# Nanobody replacements against a Flavobacteriaceae Crp/Fnr regulator

The site on this Crp/Fnr family transcriptional regulator from Flavobacteriaceae posed a mixed chemical problem. Aromatic and aliphatic side chains lay near acidic loop and strand residues, so a binder had to cover nonpolar surface while accommodating charges that are costly to remove from water. All structures here were modeled, and every effect on binding is a prediction drawn from them, not a measurement.

Target sequence: MIKRSEKMQYEFDRLLDDLKNENEDAFNELLGIYKQGSCRKGETLIQIHKPCTNLYWITSGIVKQYQDREDGTRYTKWFVFEGDLLSSPHSFKFGDPSSEGAEALEDCEFMYMSRADGDALCEKYSCVNTFFKLLAELYFIEANARVFFMQAYSAKEKYDHIMKYNSHMLLRLPQKEIASFLGIRKETLSRIRKYS

Starting nanobody: QVQLVESGGGLVQPGGSLRLSCAASRSFLLLLFSGWYRQAPGKERESVASHSRNGKTAYADSVKGRFTISRDNAKNTVYLQMNSLKPEDTAVYYCTTRFLFSFGESWGQGTQVTVSS

A model of the two together, with the target as the first chain:
Amino acid sequence: MIKRSEKMQYEFDRLLDDLKNENEDAFNELLGIYKQGSCRKGETLIQIHKPCTNLYWITSGIVKQYQDREDGTRYTKWFVFEGDLLSSPHSFKFGDPSSEGAEALEDCEFMYMSRADGDALCEKYSCVNTFFKLLAELYFIEANARVFFMQAYSAKEKYDHIMKYNSHMLLRLPQKEIASFLGIRKETLSRIRKYS
Amino acid sequence: QVQLVESGGGLVQPGGSLRLSCAASRSFLLLLFSGWYRQAPGKERESVASHSRNGKTAYADSVKGRFTISRDNAKNTVYLQMNSLKPEDTAVYYCTTRFLFSFGESWGQGTQVTVSS
């Protein structure tokens, strides 16, 4: 997807270790409140027009995030892979019906935590509250970089970036999904791949 | 912090085999995804193989049937078995991993594979 800076990667790598070093009980309770879940290819984890009250962590599989236009056209927003968080941020924060959806592109396994369980743990341990604050800051920085990537790069530049930093997408994703993410037709993608 | 160390590269004749290893400093109990990339001189880095937690694998067309990715959780090690090697496979090979709650990929330093008579 987007190359992280070395500073960003360092901060992500340290989040859990810092929590564990500060308070091992809080660390163990955080790991313990996540529940296990699974879904089949084509099933939704986040449904448009329904509240998203969970934070998801994909442990196996690929999830497509999308939004629909008023004319029913579906636009791919992002892909969530193993180790990444999945949520509908506005809906998760406020409980409103989600404006976005999330669909499994293959059979998926995941862990999830309810907003209520997360809040209770943050109230019990200030260091858990700090952990989620730092996580939110890092994902906010990535979200800003994602906006620039999607707006400022041509389809060829986006493809070249995927080749350089995330070529595993090219192995795992159908061409249809890659083309949708790039905002181009499948035929155009085939031409870019042929001459790249 | 996770450190990844690749080994098993070297010089091999066409048709030969090598097994690359990638050892992690952190337990693979939290390992979600592993991958191998390669970069030949003057070329862009390309993904060669990937392995997800549920055992699902994917391979570049150029290596399908010849390369096999696997892992050994007890040794915290990811492997790439490379058979029927060709001069075109000459590259520096890098491993990457994603761990539960690591929020990203860790990368190794790379190991050189040279396929030459």
């Amino acid at each position: 997807m987007i190359k992280r800076s070395e500073k960003m990667q360092y901060e992500f790598d340290r989040l859990l270790d810092d929590l564990k070093n500060e308070n091992e009980d809080a660390f163990n309770e955080l790991l313990g409140i996540y529940k296990q879940g699974s879904c089949r290819k084509g099933e939704t984890l986040i449904q448009i027009h329904k509240p998203c009250t969970n934070l998801y962590w994909i442990t196996s599989g690929i999830v497509k995030q999308y939004q629909d236009r008023e004319d029913g056209t579906r636009y791919t927003k992002w892909f969530v892979f193993e180790g990444d968080l999945l949520s509908s941020p506005h809906s998760f924060k406020f409980g409103d019906p989600s404006s976005e959806g999330a669909e499994a592109l293959e059979d998926c396994e995941f862990m999830y935590m309810s907003r209520a369980d997360g809040d209770a743990l943050c109230e019990k341990y200030s260091c858990v509250n700090t952990f989620f604050k730092l996580l939110a800051e890092l994902y906010f920085i990535e979200a800003n970089a994602r906006v620039f990537f999607m707006q400022a790069y041509s389809a060829k530049e986006k493809y070249d970036h995927i080749m350089k930093y995330n070529s595993h997408m090219l192995l795992r994703l159908p061409q249809k999904e890659i083309a949708s993410f790039l905002g181009i037709r499948k035929e155009t993608l085939s031409r870019i791949r042929k001459y790249s | 912090q996770v450190q990844l160390v690749e080994s098993g590269g070297g010089l091999v004749q066409p048709g030969g085999s090598l097994r690359l290893s990638c050892a992690a400093s952190r337990s693979f109990l939290l390992l979600l995804f592993s991958g191998w990339y390669r970069q030949a001189p003057g070329k862009e880095r390309e993904s060669v193989a990937s392995h997800s937690r549920n055992g699902k694998t994917a391979y570049a067309d150029s290596v399908k049937g010849r390369f096999t990715i696997s892992r050994d959780n007890a040794k915290n090690t990811v492997y790439l078995q490379m058979n029927s090697l060709k001069p075109e496979d000459t590259a520096v090979y890098y491993c990457t991993t994603r761990f539960l709650f690591s929020f990203g990929e860790s990368w190794g330093q790379g190991t050189q594979v040279t396929v030459s008579s």

Numbering is sequential along each chain and follows no antibody scheme. In the starting model, the binder's CDR3 reached the target's hydrophobic patch around W57 and its acidic stretch at E82 and D84. CDR1 also lay against target E82, CDR2 approached target S60 and E106, and the framework met the target helix bearing S167, H168 and L171.

## F103N

Replacing binder F103 in CDR3 with asparagine was disfavored by the calculation. The phenyl ring had rested among target F12, L15, W57, F131, L135 and Y139, while the backbone hydrogen-bonded to target R4. The variant could not be placed reliably, but a small polar amide was probably a poor substitute in such nonpolar surroundings.

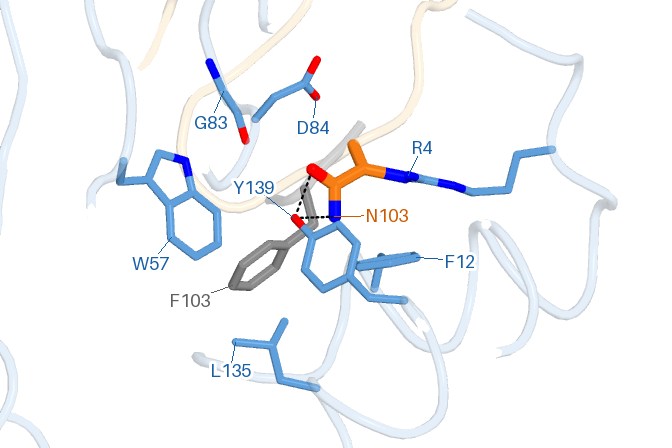
Binder F103N, with the old side chain in gray, the new one in orange and target residues including R4, F12, W57 and L135 in blue. In every panel, a dashed line is a polar contact in that particular model; the text counts only contacts that most of the models share.

## R53Y and R98N

The variant combining R53Y in CDR2 with R98N in CDR3 ranked lower than the starting design. Binder R53 had only grazed target T59 and S60, whereas R98 had formed a salt bridge with target D84 and a hydrogen bond to the E82 backbone. No dependable pose emerged. Losing R98 seemed the likelier cause, although the replacements were not separated.

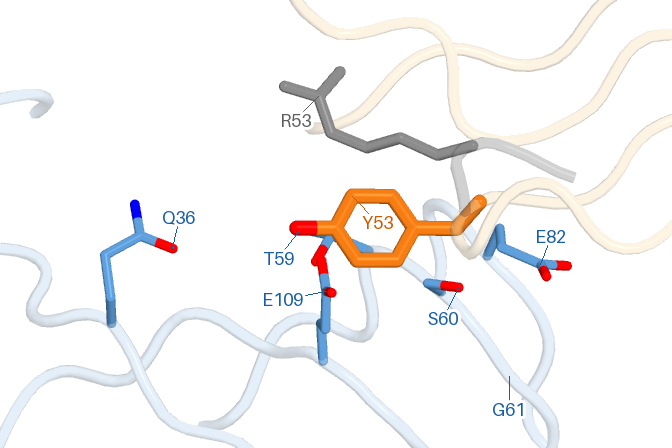
Binder R53Y, overlaid on the earlier design's pose, near target T59, S60 and E109.

## R98F

R98F alone was predicted to be strongly deleterious. A phenyl ring could supply neither the charge that had paired with target D84 nor a hydrogen-bond donor for the E82 backbone. That loss plausibly explained the result, though the variant's own contacts remained uncertain.

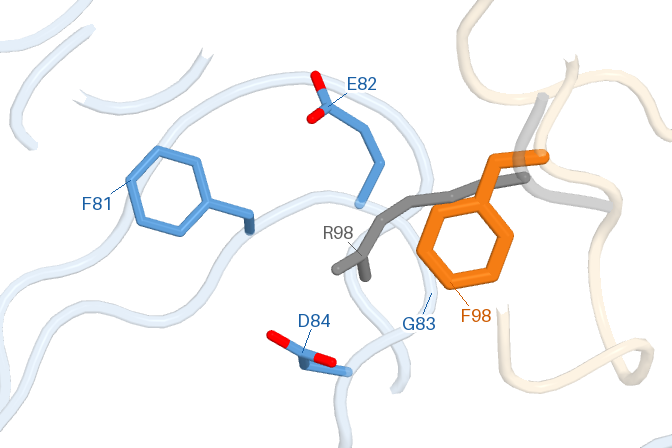
Binder R98F beside target F81, E82, G83 and D84.

## S50D and F101Y

Together, S50D in CDR2 and F101Y in CDR3 were computed to be unfavorable, and the starting design stayed in place. Binder S50 had made marginal contact with target R172, and F101 had lain against target L16, L31, Y34 and W57. Burying either a new carboxylate or a new hydroxyl might have been costly, but with both changed at once and no trustworthy pose, neither could be singled out.

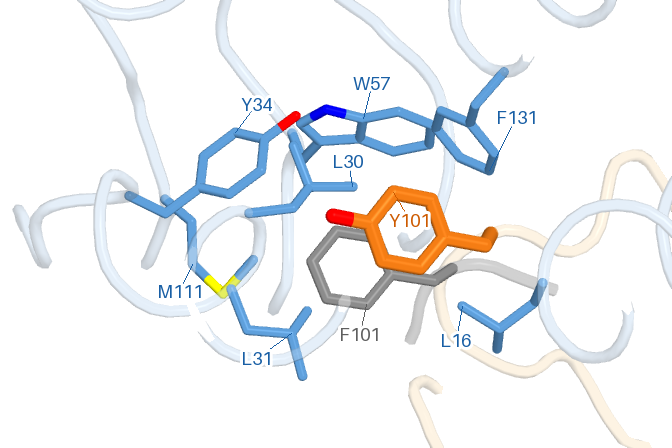
Binder F101Y among target L16, L31, Y34 and W57.

## F33R

F33R in CDR1 was strongly favored by the calculation and gave the best design so far. The phenylalanine had leaned on target E82 and R172. Arginine instead formed a salt bridge with E82 and a hydrogen bond to its backbone, apparently giving the carboxylate a more suitable partner. Nearby, binder R98 moved its hydrogen bond from the backbone of target E82 to that of G83. Binder F103 also gained contact with target L16, while F101 lost target Y34.

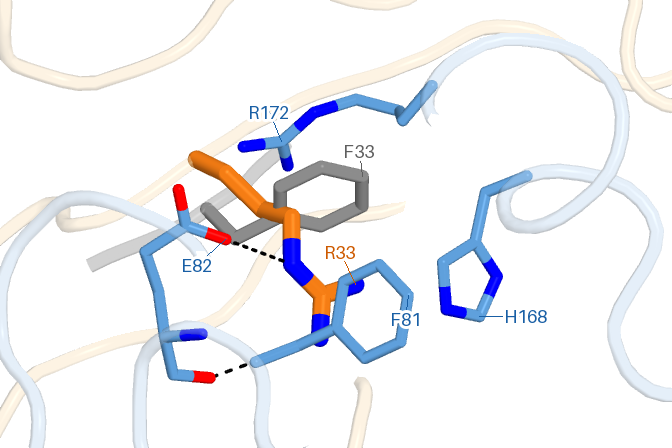
Binder F33R with target F81, E82, H168 and R172.

## R33H

R33H ranked lower, so arginine was retained. Histidine only brushed target E82 and R172, and both the salt bridge and the backbone hydrogen bond disappeared. Being shorter and mostly uncharged at neutral pH, it probably could not engage the carboxylate as arginine had.

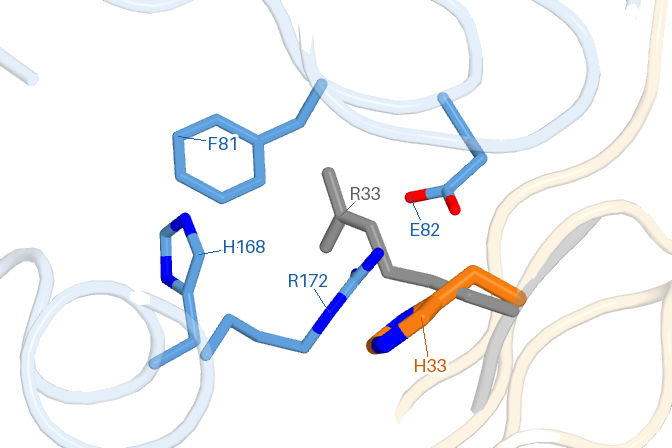
Binder R33H near target E82, H168 and R172.

## F101W

F101W in CDR3 was predicted to be beneficial and was carried forward alongside F33R. Phenylalanine had touched target L16, L31, W57 and M111. Tryptophan kept L31 and W57 and reached Y34, but gave up L16 and M111 in this model. The larger indole may have fitted the hydrophobic surface better, although this exchange of contacts did not by itself explain the gain.

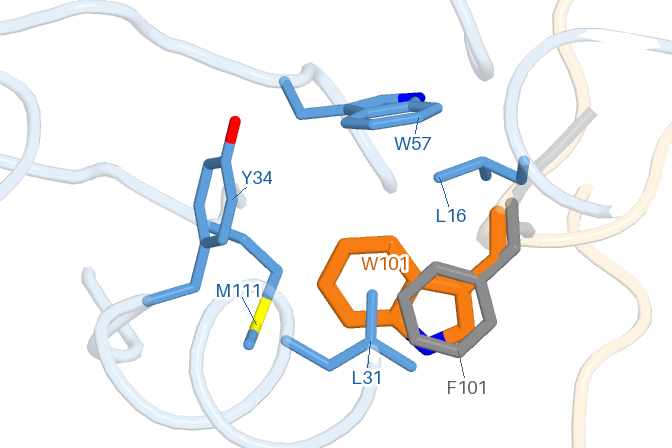
Binder F101W among target L16, L31, Y34, W57 and M111.

## L32F

The CDR1 replacement L32F was computed to be highly unfavorable. Leucine had nestled against target T59 and E82, and the variant had no well-defined placement. Because both side chains are hydrophobic, the bulk or flat shape of the ring was the likely difficulty.

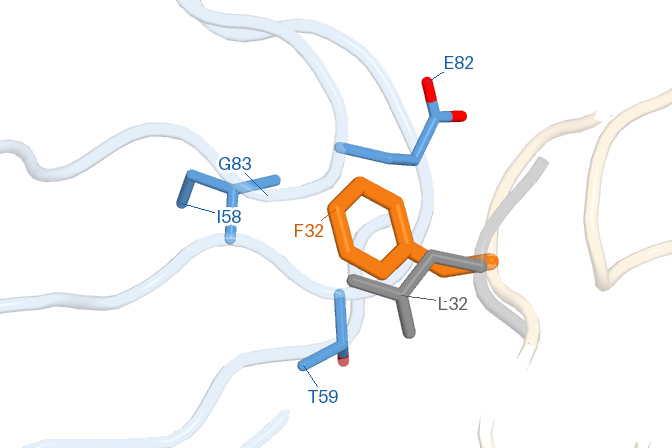
Binder L32F, superimposed on the earlier design's pose, beside target I58, T59, E82 and G83.

## R98Y

R98Y ranked far below the best design so far. Arginine had paired with target D84 and hydrogen-bonded to the G83 backbone. The variant's pose was unresolved, but the result suggested that a neutral hydroxyl on a rigid ring could not stand in for a flexible, charged side chain.

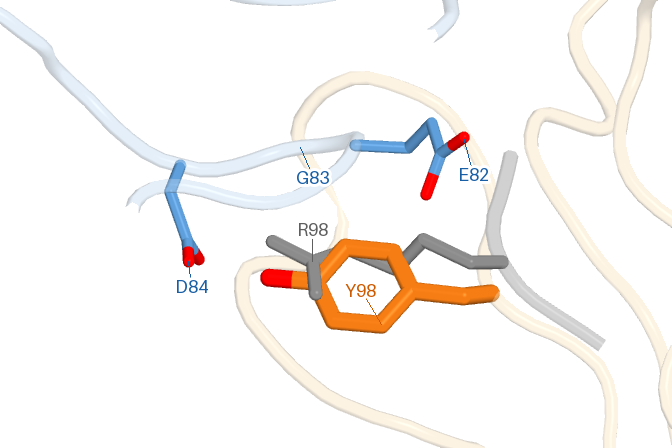
Binder R98Y next to target E82, G83 and D84.

## R53K and G104Q

The pairing of R53K in CDR2 with G104Q in CDR3 was favored, and both joined F33R and F101W in the best design so far. Binder R53 had skimmed target T59, S60 and E109, whereas lysine formed a salt bridge with E109. Binder G104 had scarcely met target R4 and Q9, whereas glutamine lay against Q9 and hydrogen-bonded to its backbone and to target D13. Each replacement turned a loose approach into a defined polar interaction, so either or both could have supplied the gain.

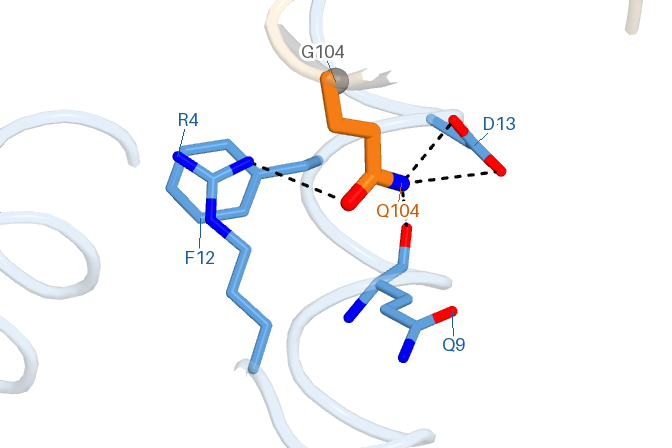
Binder G104Q with target R4, Q9, F12 and D13.

## L32E

L32E was predicted to be strongly deleterious. It put a carboxylate where leucine had contacted target T59 and E82. The modeled complex was too uncertain to interpret, but repulsion from E82 and the loss of nonpolar packing were both plausible causes.

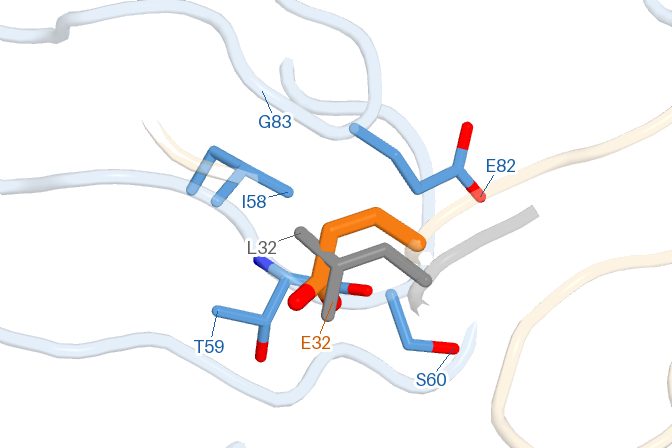
Binder L32E near target T59, S60 and E82.

## R98L

The calculation heavily disfavored R98L. Leucine rested against target E82, but the D84 salt bridge and the hydrogen bond to the G83 backbone were gone. Elsewhere, binder L100 gained target W57 and binder W101 gained target L16, while F103 lost target F131. The added nonpolar contact apparently could not make up for arginine's polar interactions.

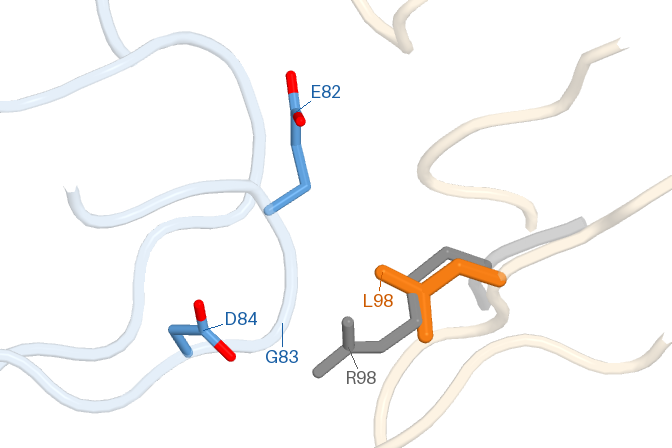
Binder R98L beside target E82, G83 and D84.

## F103M

F103M ranked far lower than the best design so far. The ring had been surrounded by target F12, L15, L16, W57, F131 and L135, and the methionine variant yielded no reliable arrangement. Taken with F103N, this suggested that hydrophobicity alone was insufficient and that the pocket preferred a broad, rigid aromatic group.

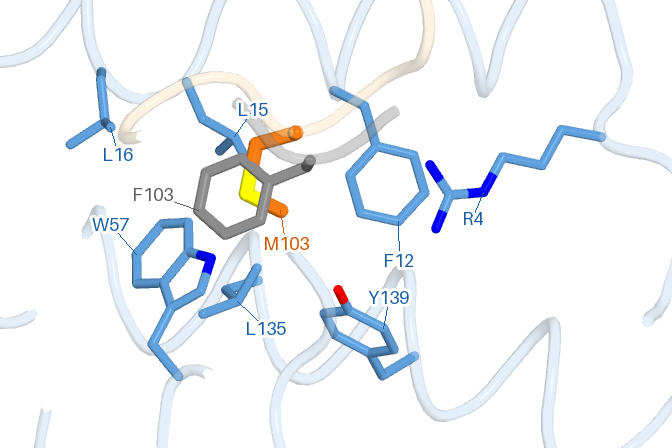
Binder F103M, overlaid on the earlier design's pose, among target F12, L15, L16, W57 and L135.

## Q104R

Q104R was predicted to be roughly neutral, and glutamine was kept. Arginine traded the hydrogen bonds to target D13 and the Q9 backbone for a salt bridge with D13, while lying against both residues. Binder K53 also gained target S60, and F103 exchanged target F131 for L85. The two ways of engaging this helix appeared about equivalent.

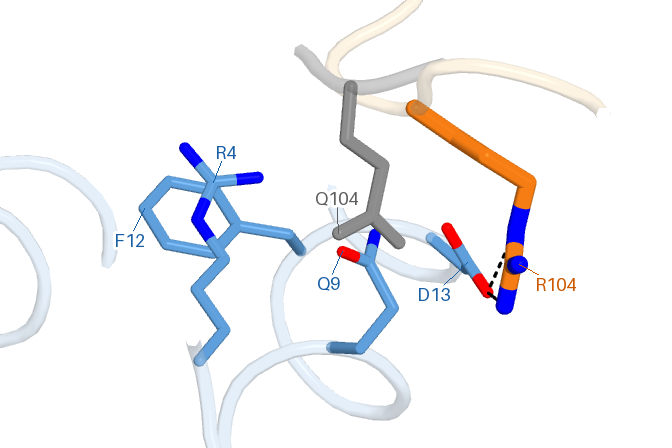
Binder Q104R near target R4, Q9, F12 and D13.

## R33K

R33K was computed to be highly unfavorable. In the best design so far, arginine had held its salt bridge with target E82 despite the nearby positive charge of target R172. Lysine preserved the charge, yet the variant could not be positioned with confidence. Arginine's longer reach or its planar hydrogen-bonding group may therefore have mattered as well.

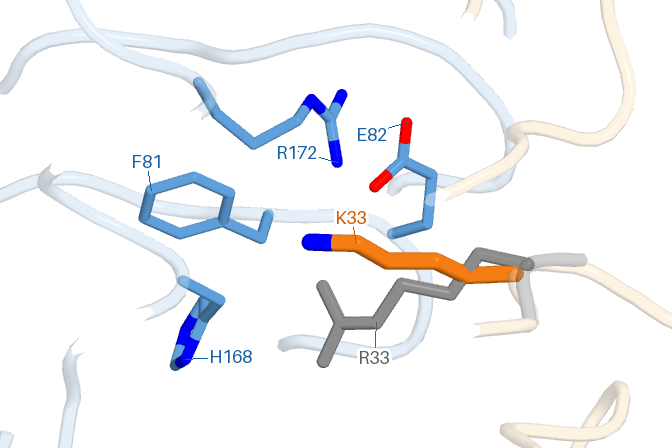
Binder R33K, superimposed on the earlier design's pose, with target E82, H168 and R172.

## K53E

K53E was strongly disfavored and was not kept. It reversed the charge of the lysine that had paired with target E109. Although no credible pose was obtained, exchanging that attraction for repulsion offered a reasonable explanation.

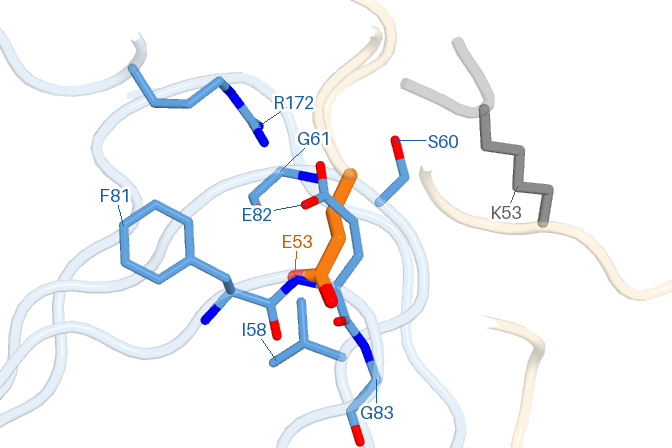
Binder K53E, overlaid on the earlier design's pose, with target S60, G61, E82 and R172.

## The final design

The best design overall carried F33R, R53K, F101W and G104Q. It ranked far higher than the starting nanobody, and its interface was predicted with confidence.

Final sequence: QVQLVESGGGLVQPGGSLRLSCAASRSFLLLLRSGWYRQAPGKERESVASHSKNGKTAYADSVKGRFTISRDNAKNTVYLQMNSLKPEDTAVYYCTTRFLWSFQESWGQGTQVTVSS

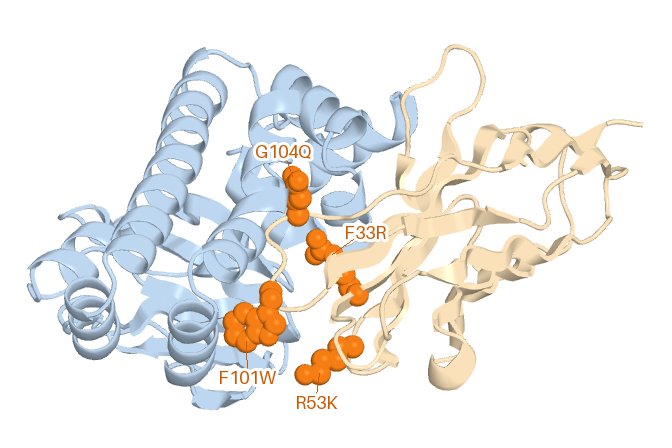
The whole final complex, with the target in pale blue, the binder in pale orange and the side chains that differ from the start as orange spheres.

## What this target wants from a binder

The predictions favored aromatic side chains on the hydrophobic patch: phenylalanine at binder position 103 among target F12, L15, W57 and their neighbors, and tryptophan at 101 against target L31, Y34, W57 and M111. Along the acidic surface they favored well-placed positive charges, with binder R33 facing target E82, R98 facing D84 and K53 facing E109. Leucine was preferred at binder position 32, while 104 accepted either glutamine or arginine beside target Q9 and D13. Binder framework residues Y37, S47 and A58 also met the helix around target H168, though none was varied.

The predictions argued against removing the ring at 103, exchanging R98 for an uncharged residue, enlarging L32 to phenylalanine, or placing an acid at 32 or 53 near the target's own carboxylates. Even the seemingly conservative R33K and F103M were strongly disfavored, so side-chain shape and reach appeared to matter along with charge and hydrophobicity.